User: The target is the ribosomal silencing factor RsfS from Verrucomicrobiota: MANKPTRSHDPETLRVLSAIRAALEDKKAEDIVMLDVGEKSSITNYLVLATGTSEPHLRALRIEVDRVLDETGTEILGRDAEPGSGWVVVDAFDIMVHVFLPEMRAHYQIERLWGDAAALSAEEVGASLR

The starting design is a nanobody: QVQLVESGGGLVQAGGSLRLSCAASGRTSGILSMGWFRQAPGKEREFVAAITRSGGSTYYADSVKGRFTISRDNAKNTVYLQMNSLKPEDTAVYYCAAFLTLSERRFTPENVAYWGQGTQVTVSS

Structure prediction before any mutation:
């Protein structure tokens, strides 16, 4: 049986999403997109996508995501963060965060796999974070 | 959509080696891990090994640790399973599997996004 979280817009999960977005914005990530994929995915409920400008920038963004997840008590199940790959993934069970270099994001266009997923607005996610 | 094509199966004597390959083609952009399951006659499919997209993490079932090595060539979008010190109980159909996840706890048949057709490995004696 797939180990997928209960699909609800749990206020705590939305707070974690908001904190992740804020941290990515603070560290100057580009093109941040948050998707509700719960109806389409058997694995997770939310995707966070962002673009970094260099390998060191991807590392800095990943470190900030780790910090937010740690501070909110959110377990990290796994990472794919190898230097030089141009694509970092953090799996936090209910949330998966993807950070890419521009050429990797353009090449893979991962958003298209979830093209009919509902994008979450900053208002929906950011209301609880100041 | 995504096609996974296995090769390298066959008949080998106990103690021997085989190398399986799995080439992925099509819209592979969402695949975060690839790996192998196997199914012996009369048994359920069981996890064998998996590797993340970058190749930075590998995972193995306890029954194959130390004997099997998974690797990948990202330029060819191909994953390999080097099987050494083969035993009769390794006899099974081996299936390539692609996942949209990278966490070991999620490497179950129910979470496989794409399956290969399978390749037979038979270990005699």
């Amino acid at each position: 049986m797939a180990n997928k979280p209960t699909r609800s817009h749990d206020p705590e999960t939305l707070r974690v999403l908001s904190a992740i977005r804020a941290a990515l914005e603070d560290k100057k990530a580009e093109d941040i997109v948050m998707l509700d994929v719960g109806e389409k995915s058997s694995i997770t409920n939310y995707l966070v996508l962002a673009t970094g400008t260099s390998e060191p920038h991807l590392r800095a963004l990943r470190i900030e995501v780790d910090r937010v997840l740690d501070e909110t008590g959110t377990e990290i199940l796994g990472r794919d963060a190898e230097p030089g790959s141009g694509w970092v993934v953090v799996d936090a069970f209910d949330i998966m965060v993807h950070v890419f270099l521009p050429e990797m994001r353009a090449h893979y266009q991962i958003e298209r796999l979830w093209g009919d997923a509902a994008a979450l607005s900053a208002e929906e996610v950011g209301a609880s974070l100041r | 959509q995504v096609q996974l094509v296995e090769s390298g199966g066959g008949l080998v004597q106990a103690g021997g080696s085989l190398r399986l390959s799995c080439a992925a083609s099509g819209r592979t952009s969402g695949i975060l891990s690839m790996g192998w399951f196997r199914q012996a006659p009369g048994k359920e499919r069981e996890f064998v090994a998996a590797i993340t997209r970058s190749g930075g993490s590998t995972y193995y079932a306890d029954s194959v640790k130390g004997r099997f090595t998974i690797s990948r060539d990202n330029a060819k979008n191909t994953v390999y399973l080097q099987m050494n010190s083969l035993k009769p109980e390794d006899t099974a159909v081996y299936y390539c599997a692609a996942f949209l996840t990278l966490s070991e706890r999620r490497f179950t048949p129910e979470n496989v996004a794409y399956w290969g057709q399978g390749t037979q490995v038979t270990v005699s004696s």

How does it sit on the target?

Advisor: All structures and outcomes here are computed, with no experimental confirmation. Numbering is sequential along each chain, not an antibody scheme.

In CDR1, Ser29 meets target Tyr108, and Leu32 rests on target Trp87, Val89 and His98. CDR2's Arg53 and Ser54 engage target Asp80. In CDR3, Leu102 lies across the target's strands, Thr101, Ser103 and Arg106 converge on target Asp91, and Arg105 pairs with target Glu75.

User: Does S103G in the binder help or hurt?

Advisor: It helps predicted binding and gives the new parent sequence. Ser103 contacts target Leu77 and hydrogen-bonds to target Asp91, whereas glycine only grazes the surface. Binder Thr101 also loses its bond to that aspartate, but the backbone of binder Leu102 gains one, suggesting that the loop settles better.

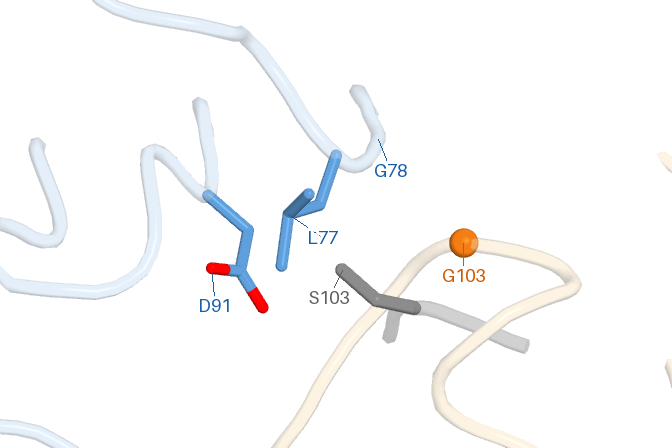
S103G beside target Leu77, Gly78 and Asp91, with the old side chain gray, the new residue orange and target residues blue. In every panel, a dashed line is a polar contact in that particular model; only those that persist from model to model count as bonds in the text.

User: Is the S54K variant an improvement?

Advisor: No, a large predicted regression. Ser54 bonds to target Asp80 through both backbone and hydroxyl and touches target Glu82. With lysine, the binder cannot be placed reliably. Its length may outweigh any attraction to those acids.

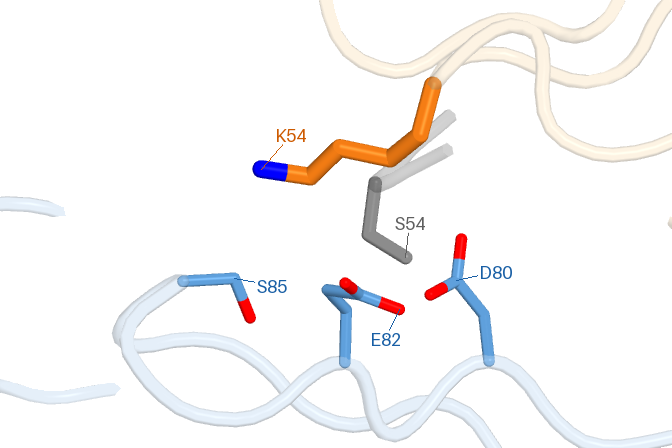
S54K near target Asp80, Glu82 and Ser85.

User: How does G56V stack up against the parent sequence?

Advisor: Far behind in predicted binding. This CDR2 glycine skims target Glu82, and valine presses against it. Crowding a charged group or straining the loop could be responsible.

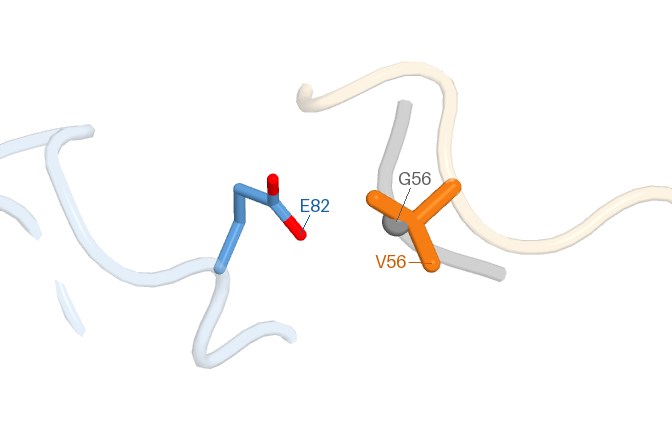
G56V beside target Glu82.

User: Does L102K help or hurt?

Advisor: It hurts predicted binding badly. Leu102 covers target Gly78, Arg79, Asp80, Val89 and Asp91, while the lysine variant has no dependable placement. Burying a charge there is probably costly despite the nearby aspartates.

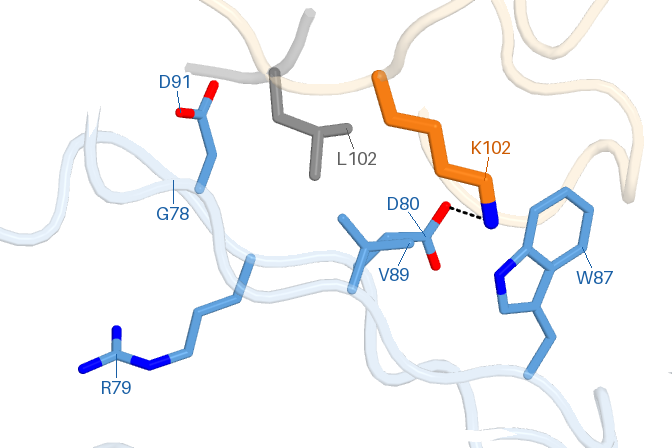
L102K among target Gly78, Asp80, Val89 and Asp91.

User: Does S29M improve binding?

Advisor: No, the prediction is a severe regression. Ser29 sits against target Tyr108, and methionine leaves the binding arrangement uncertain. There may be too little room beside this helix.

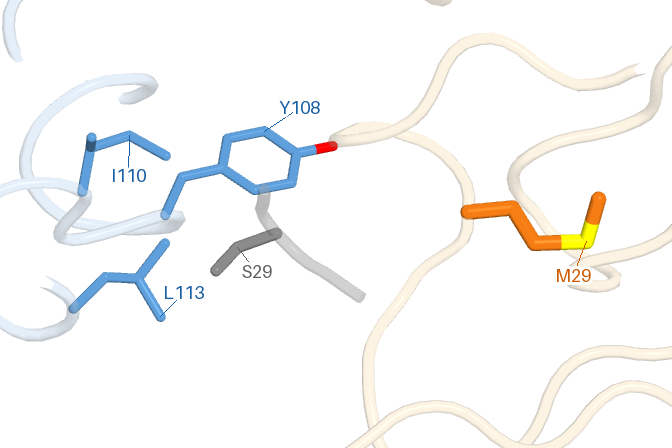
S29M, overlaid on the earlier design's pose, near target Tyr108, Ile110 and Leu113.

User: How does G103L compare with the parent sequence?

Advisor: It is predicted to fall far behind. Glycine lightly brushes target Leu77 and Gly78, whereas leucine yields no convincing complex. Since glycine also beats serine, this position seems to need minimal bulk or a flexible backbone.

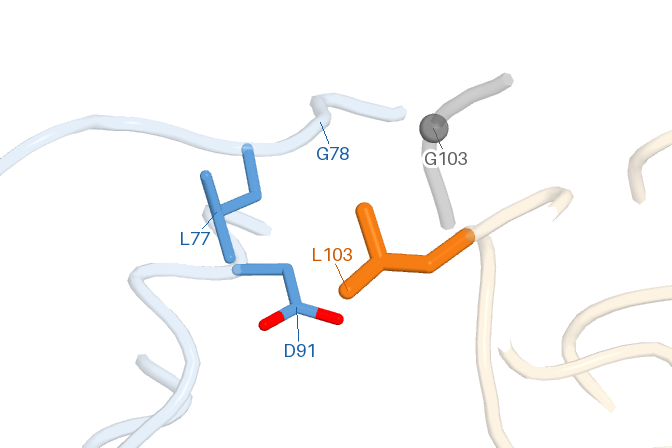
G103L beside target Leu77, Gly78 and Asp91.

User: Do R27Y and R106K together help or hurt?

Advisor: They hurt predicted binding. In CDR1, Tyr27 replaces arginine's faint contacts with packing on target Leu113 and bonds to the backbone of target Tyr108 and Gln109. Lys106 preserves arginine's salt bridge to target Asp91. These contacts don't explain the decline, and neither mutation can be blamed alone.

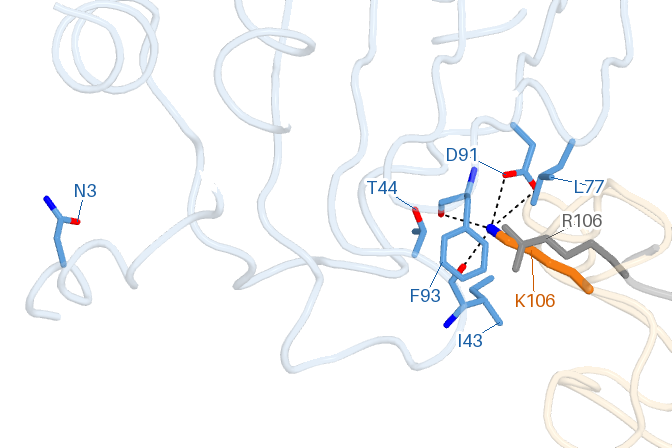
R106K near target Ile43, Leu77, Asp91 and Phe93.

User: Is L102Q an improvement?

Advisor: No, a major predicted regression. Leucine's packing across the strands gives way to an unresolved binding position. Glutamine is neutral, so the problem it shares with lysine is probably polarity.

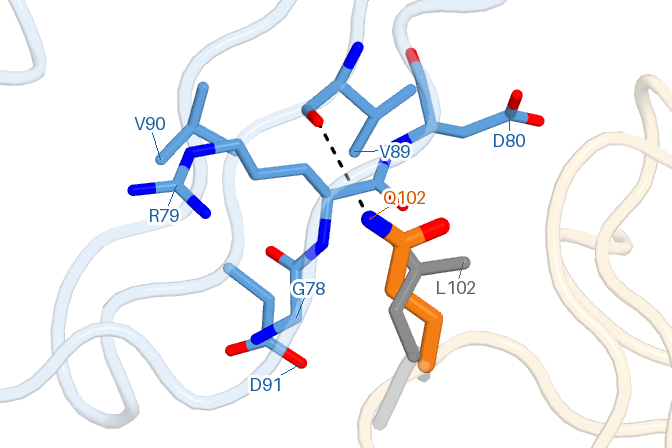
L102Q among target Gly78, Asp80, Val89 and Asp91.

User: Where does R106G stand against the parent sequence?

Advisor: Behind it in the predictions. Arg106 reaches the target's Asp91 carboxylate, Ile43 backbone, Leu77 and Phe93. Glycine holds none of these, and binder Arg105 loses its salt bridge too. New contacts from binder Glu104 and Arg105 apparently cannot compensate.

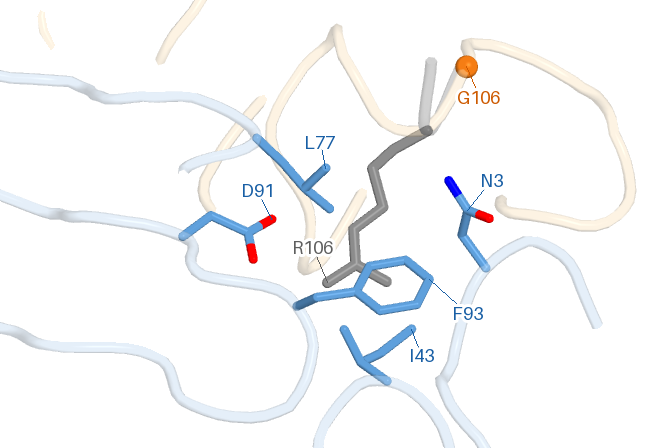
R106G near target Ile43, Leu77, Asp91 and Phe93.

User: Does S54I help or hurt?

Advisor: Neither, as modelled, so serine stays. Isoleucine loses the hydroxyl bond to target Asp80 but keeps the backbone bond and adds packing, including on target Ala81 and Trp87. Binder Thr52 and Gly55 gain bonds to that aspartate, plausibly balancing the trade.

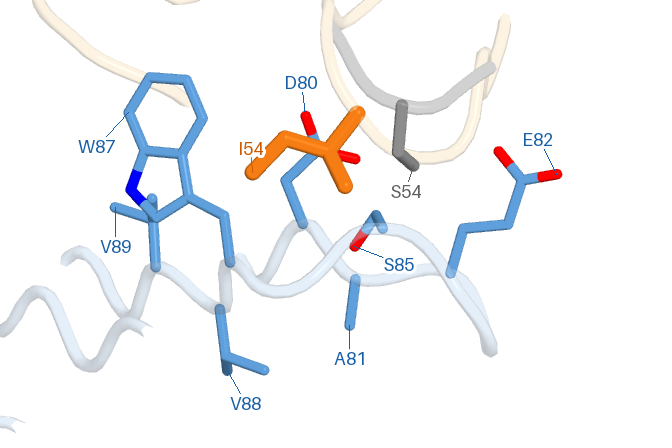
S54I near target Asp80, Ala81, Glu82 and Trp87.

User: Does the S54G variant improve binding?

Advisor: No, predicted binding drops sharply. Of serine's contacts, only the backbone bond to target Asp80 survives. Glycine supplies neither a hydroxyl nor isoleucine's substitute packing, which may explain the difference.

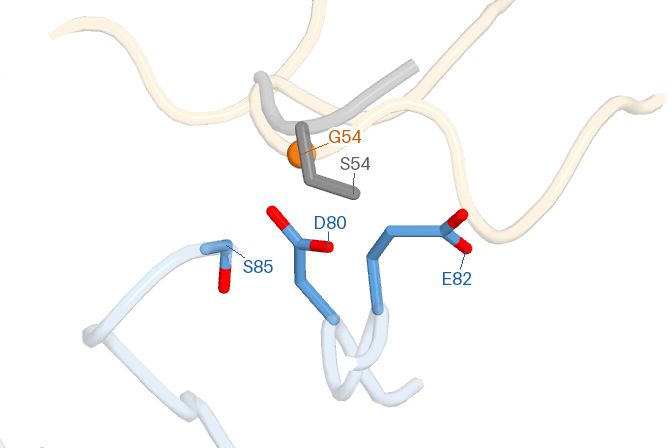
S54G near target Asp80, Glu82 and Ser85.

User: How does R106M stack up?

Advisor: Behind the parent sequence in predicted binding. Methionine still touches target Leu77 but loses arginine's links to target Ile43, Asp91 and Phe93. Length without charge or hydrogen-bond donors appears insufficient.

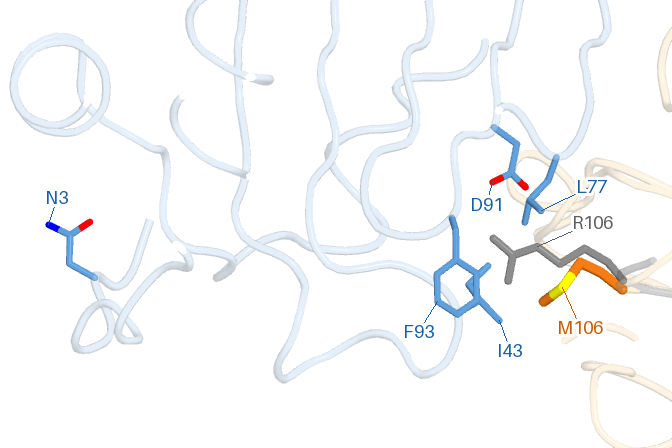
R106M near target Ile43, Leu77, Asp91 and Phe93.

User: Does L100F help or hurt?

Advisor: It helps, by prediction, and joins S103G in the parent sequence. Both leucine and phenylalanine at this CDR3 position rest on target Ile43. The ring may fit better, but the contacts show no clear cause.

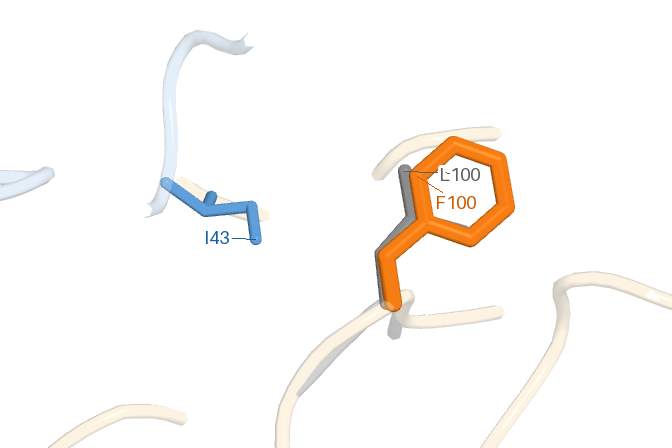
L100F beside target Ile43.

User: Is T101A an improvement?

Advisor: Yes, a predicted improvement, and it is carried forward. Thr101 now leans on target Ile43, while alanine only skims target Ile43, Asp91 and Met96. Threonine's hydrogen bond is already absent after S103G, so removing an unpaired hydroxyl may be favorable.

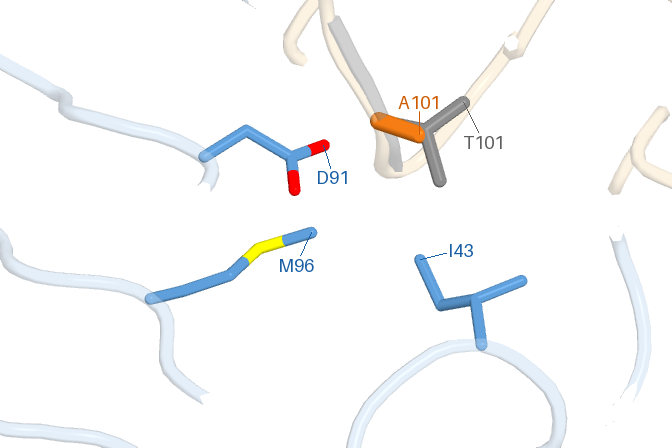
T101A near target Ile43, Asp91 and Met96.

User: How does L102I with F107Y compare with the parent sequence?

Advisor: Ahead in predicted binding, and both mutations are kept. Ile102 retains leucine's hydrophobic character and most of its contacts, no longer packing against target Asp91 but preserving the backbone bond to it. Neither aromatic residue at binder position 107 touches the target consistently. The gain cannot be assigned to either mutation alone.

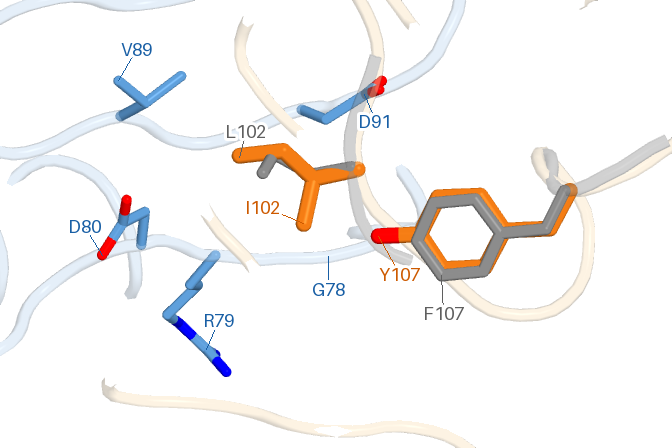
L102I and F107Y with target Gly78, Arg79, Asp80, Val89 and Asp91.

User: Do G103S and Y107F together help or hurt?

Advisor: They hurt predicted binding. Unlike glycine, Ser103 bonds to target Gly78 and Asp91, but binder Ile102 loses its backbone bond to that aspartate. Binder position 107 still lacks lasting contact. This fits the earlier preference for glycine, although Y107F may contribute.

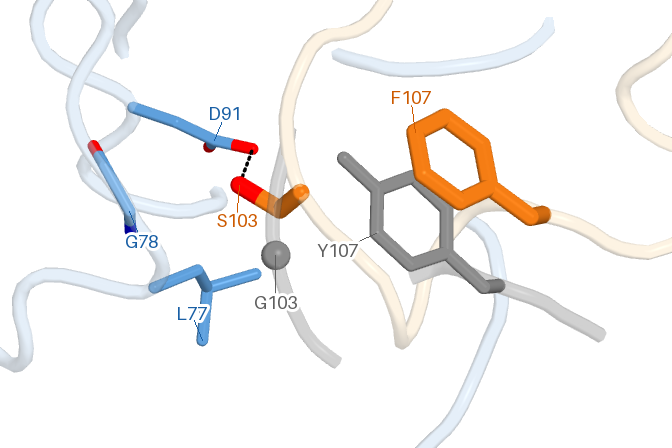
G103S and Y107F with target Leu77, Gly78 and Asp91.

User: Does F100L improve binding?

Advisor: No, predicted binding is neither better nor worse, so phenylalanine stays. Both residues now only brush target Ile43 and Met96. Phenylalanine's earlier advantage may depend on the neighboring loop residues, which have since changed.

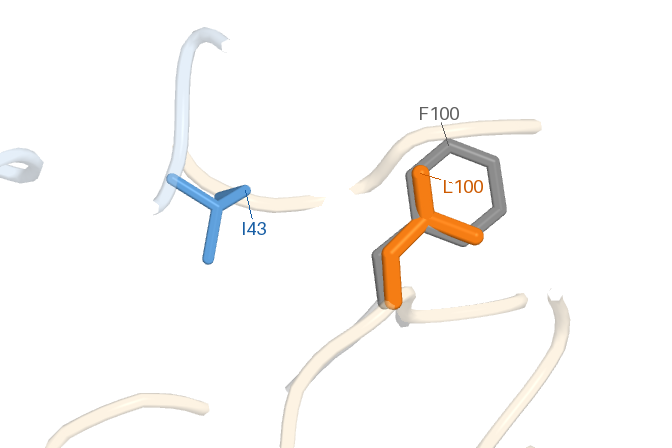
F100L beside target Ile43.

User: How does E110I stack up against the parent sequence?

Advisor: Roughly level as modelled, and it is not adopted. This CDR3 glutamate grazes target Asn3, and isoleucine grazes target Met1 and Asn3. Such marginal contact probably makes the chemistry matter little.

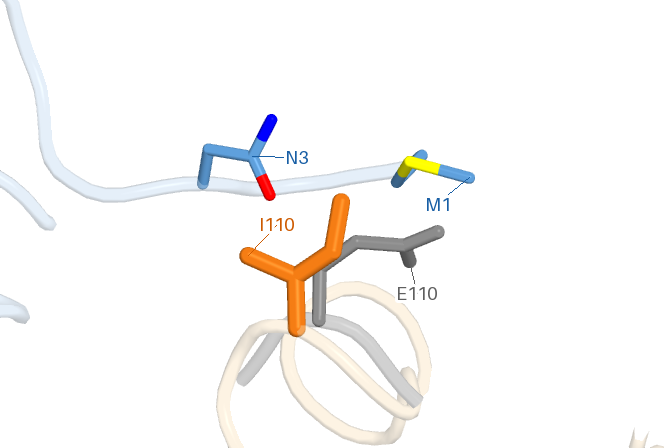
E110I near target Met1 and Asn3.

User: Which design comes out best, and what does this target want?

Advisor: The best carries L100F, T101A, L102I, S103G and F107Y. It is predicted to bind far better than the starting design, with a confidently modelled interface.

Its sequence is: QVQLVESGGGLVQAGGSLRLSCAASGRTSGILSMGWFRQAPGKEREFVAAITRSGGSTYYADSVKGRFTISRDNAKNTVYLQMNSLKPEDTAVYYCAAFFAIGERRYTPENVAYWGQGTQVTVSS

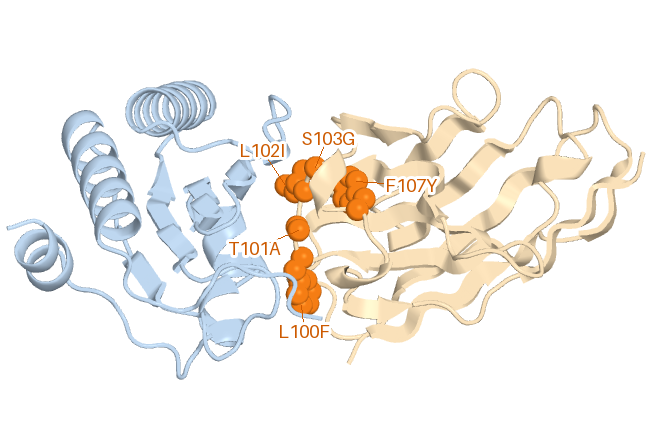
The final complex, with the target pale blue, the binder pale orange and side chains that differ from the start as orange spheres.

The predictions favor a hydrophobic leucine or isoleucine at binder position 102, lying across the target's strands with its backbone bonded to target Asp91. Beside it they favor small residues, Ala101 and Gly103, and then Arg106, which pairs with the same aspartate and bonds to the target's backbone. In CDR2, position 54 suits serine's hydrogen bond to target Asp80 or isoleucine's compensating packing. Binder Leu32, Arg53 and Arg105 also carry the interface, though no variant tests them.

The predictions disfavor lysine or glutamine at binder position 102, glycine or lysine at 54, glycine or methionine at 106, and the bulkier replacements tried at 29, 56 and 103. Extra contacts alone do not ensure better predicted binding.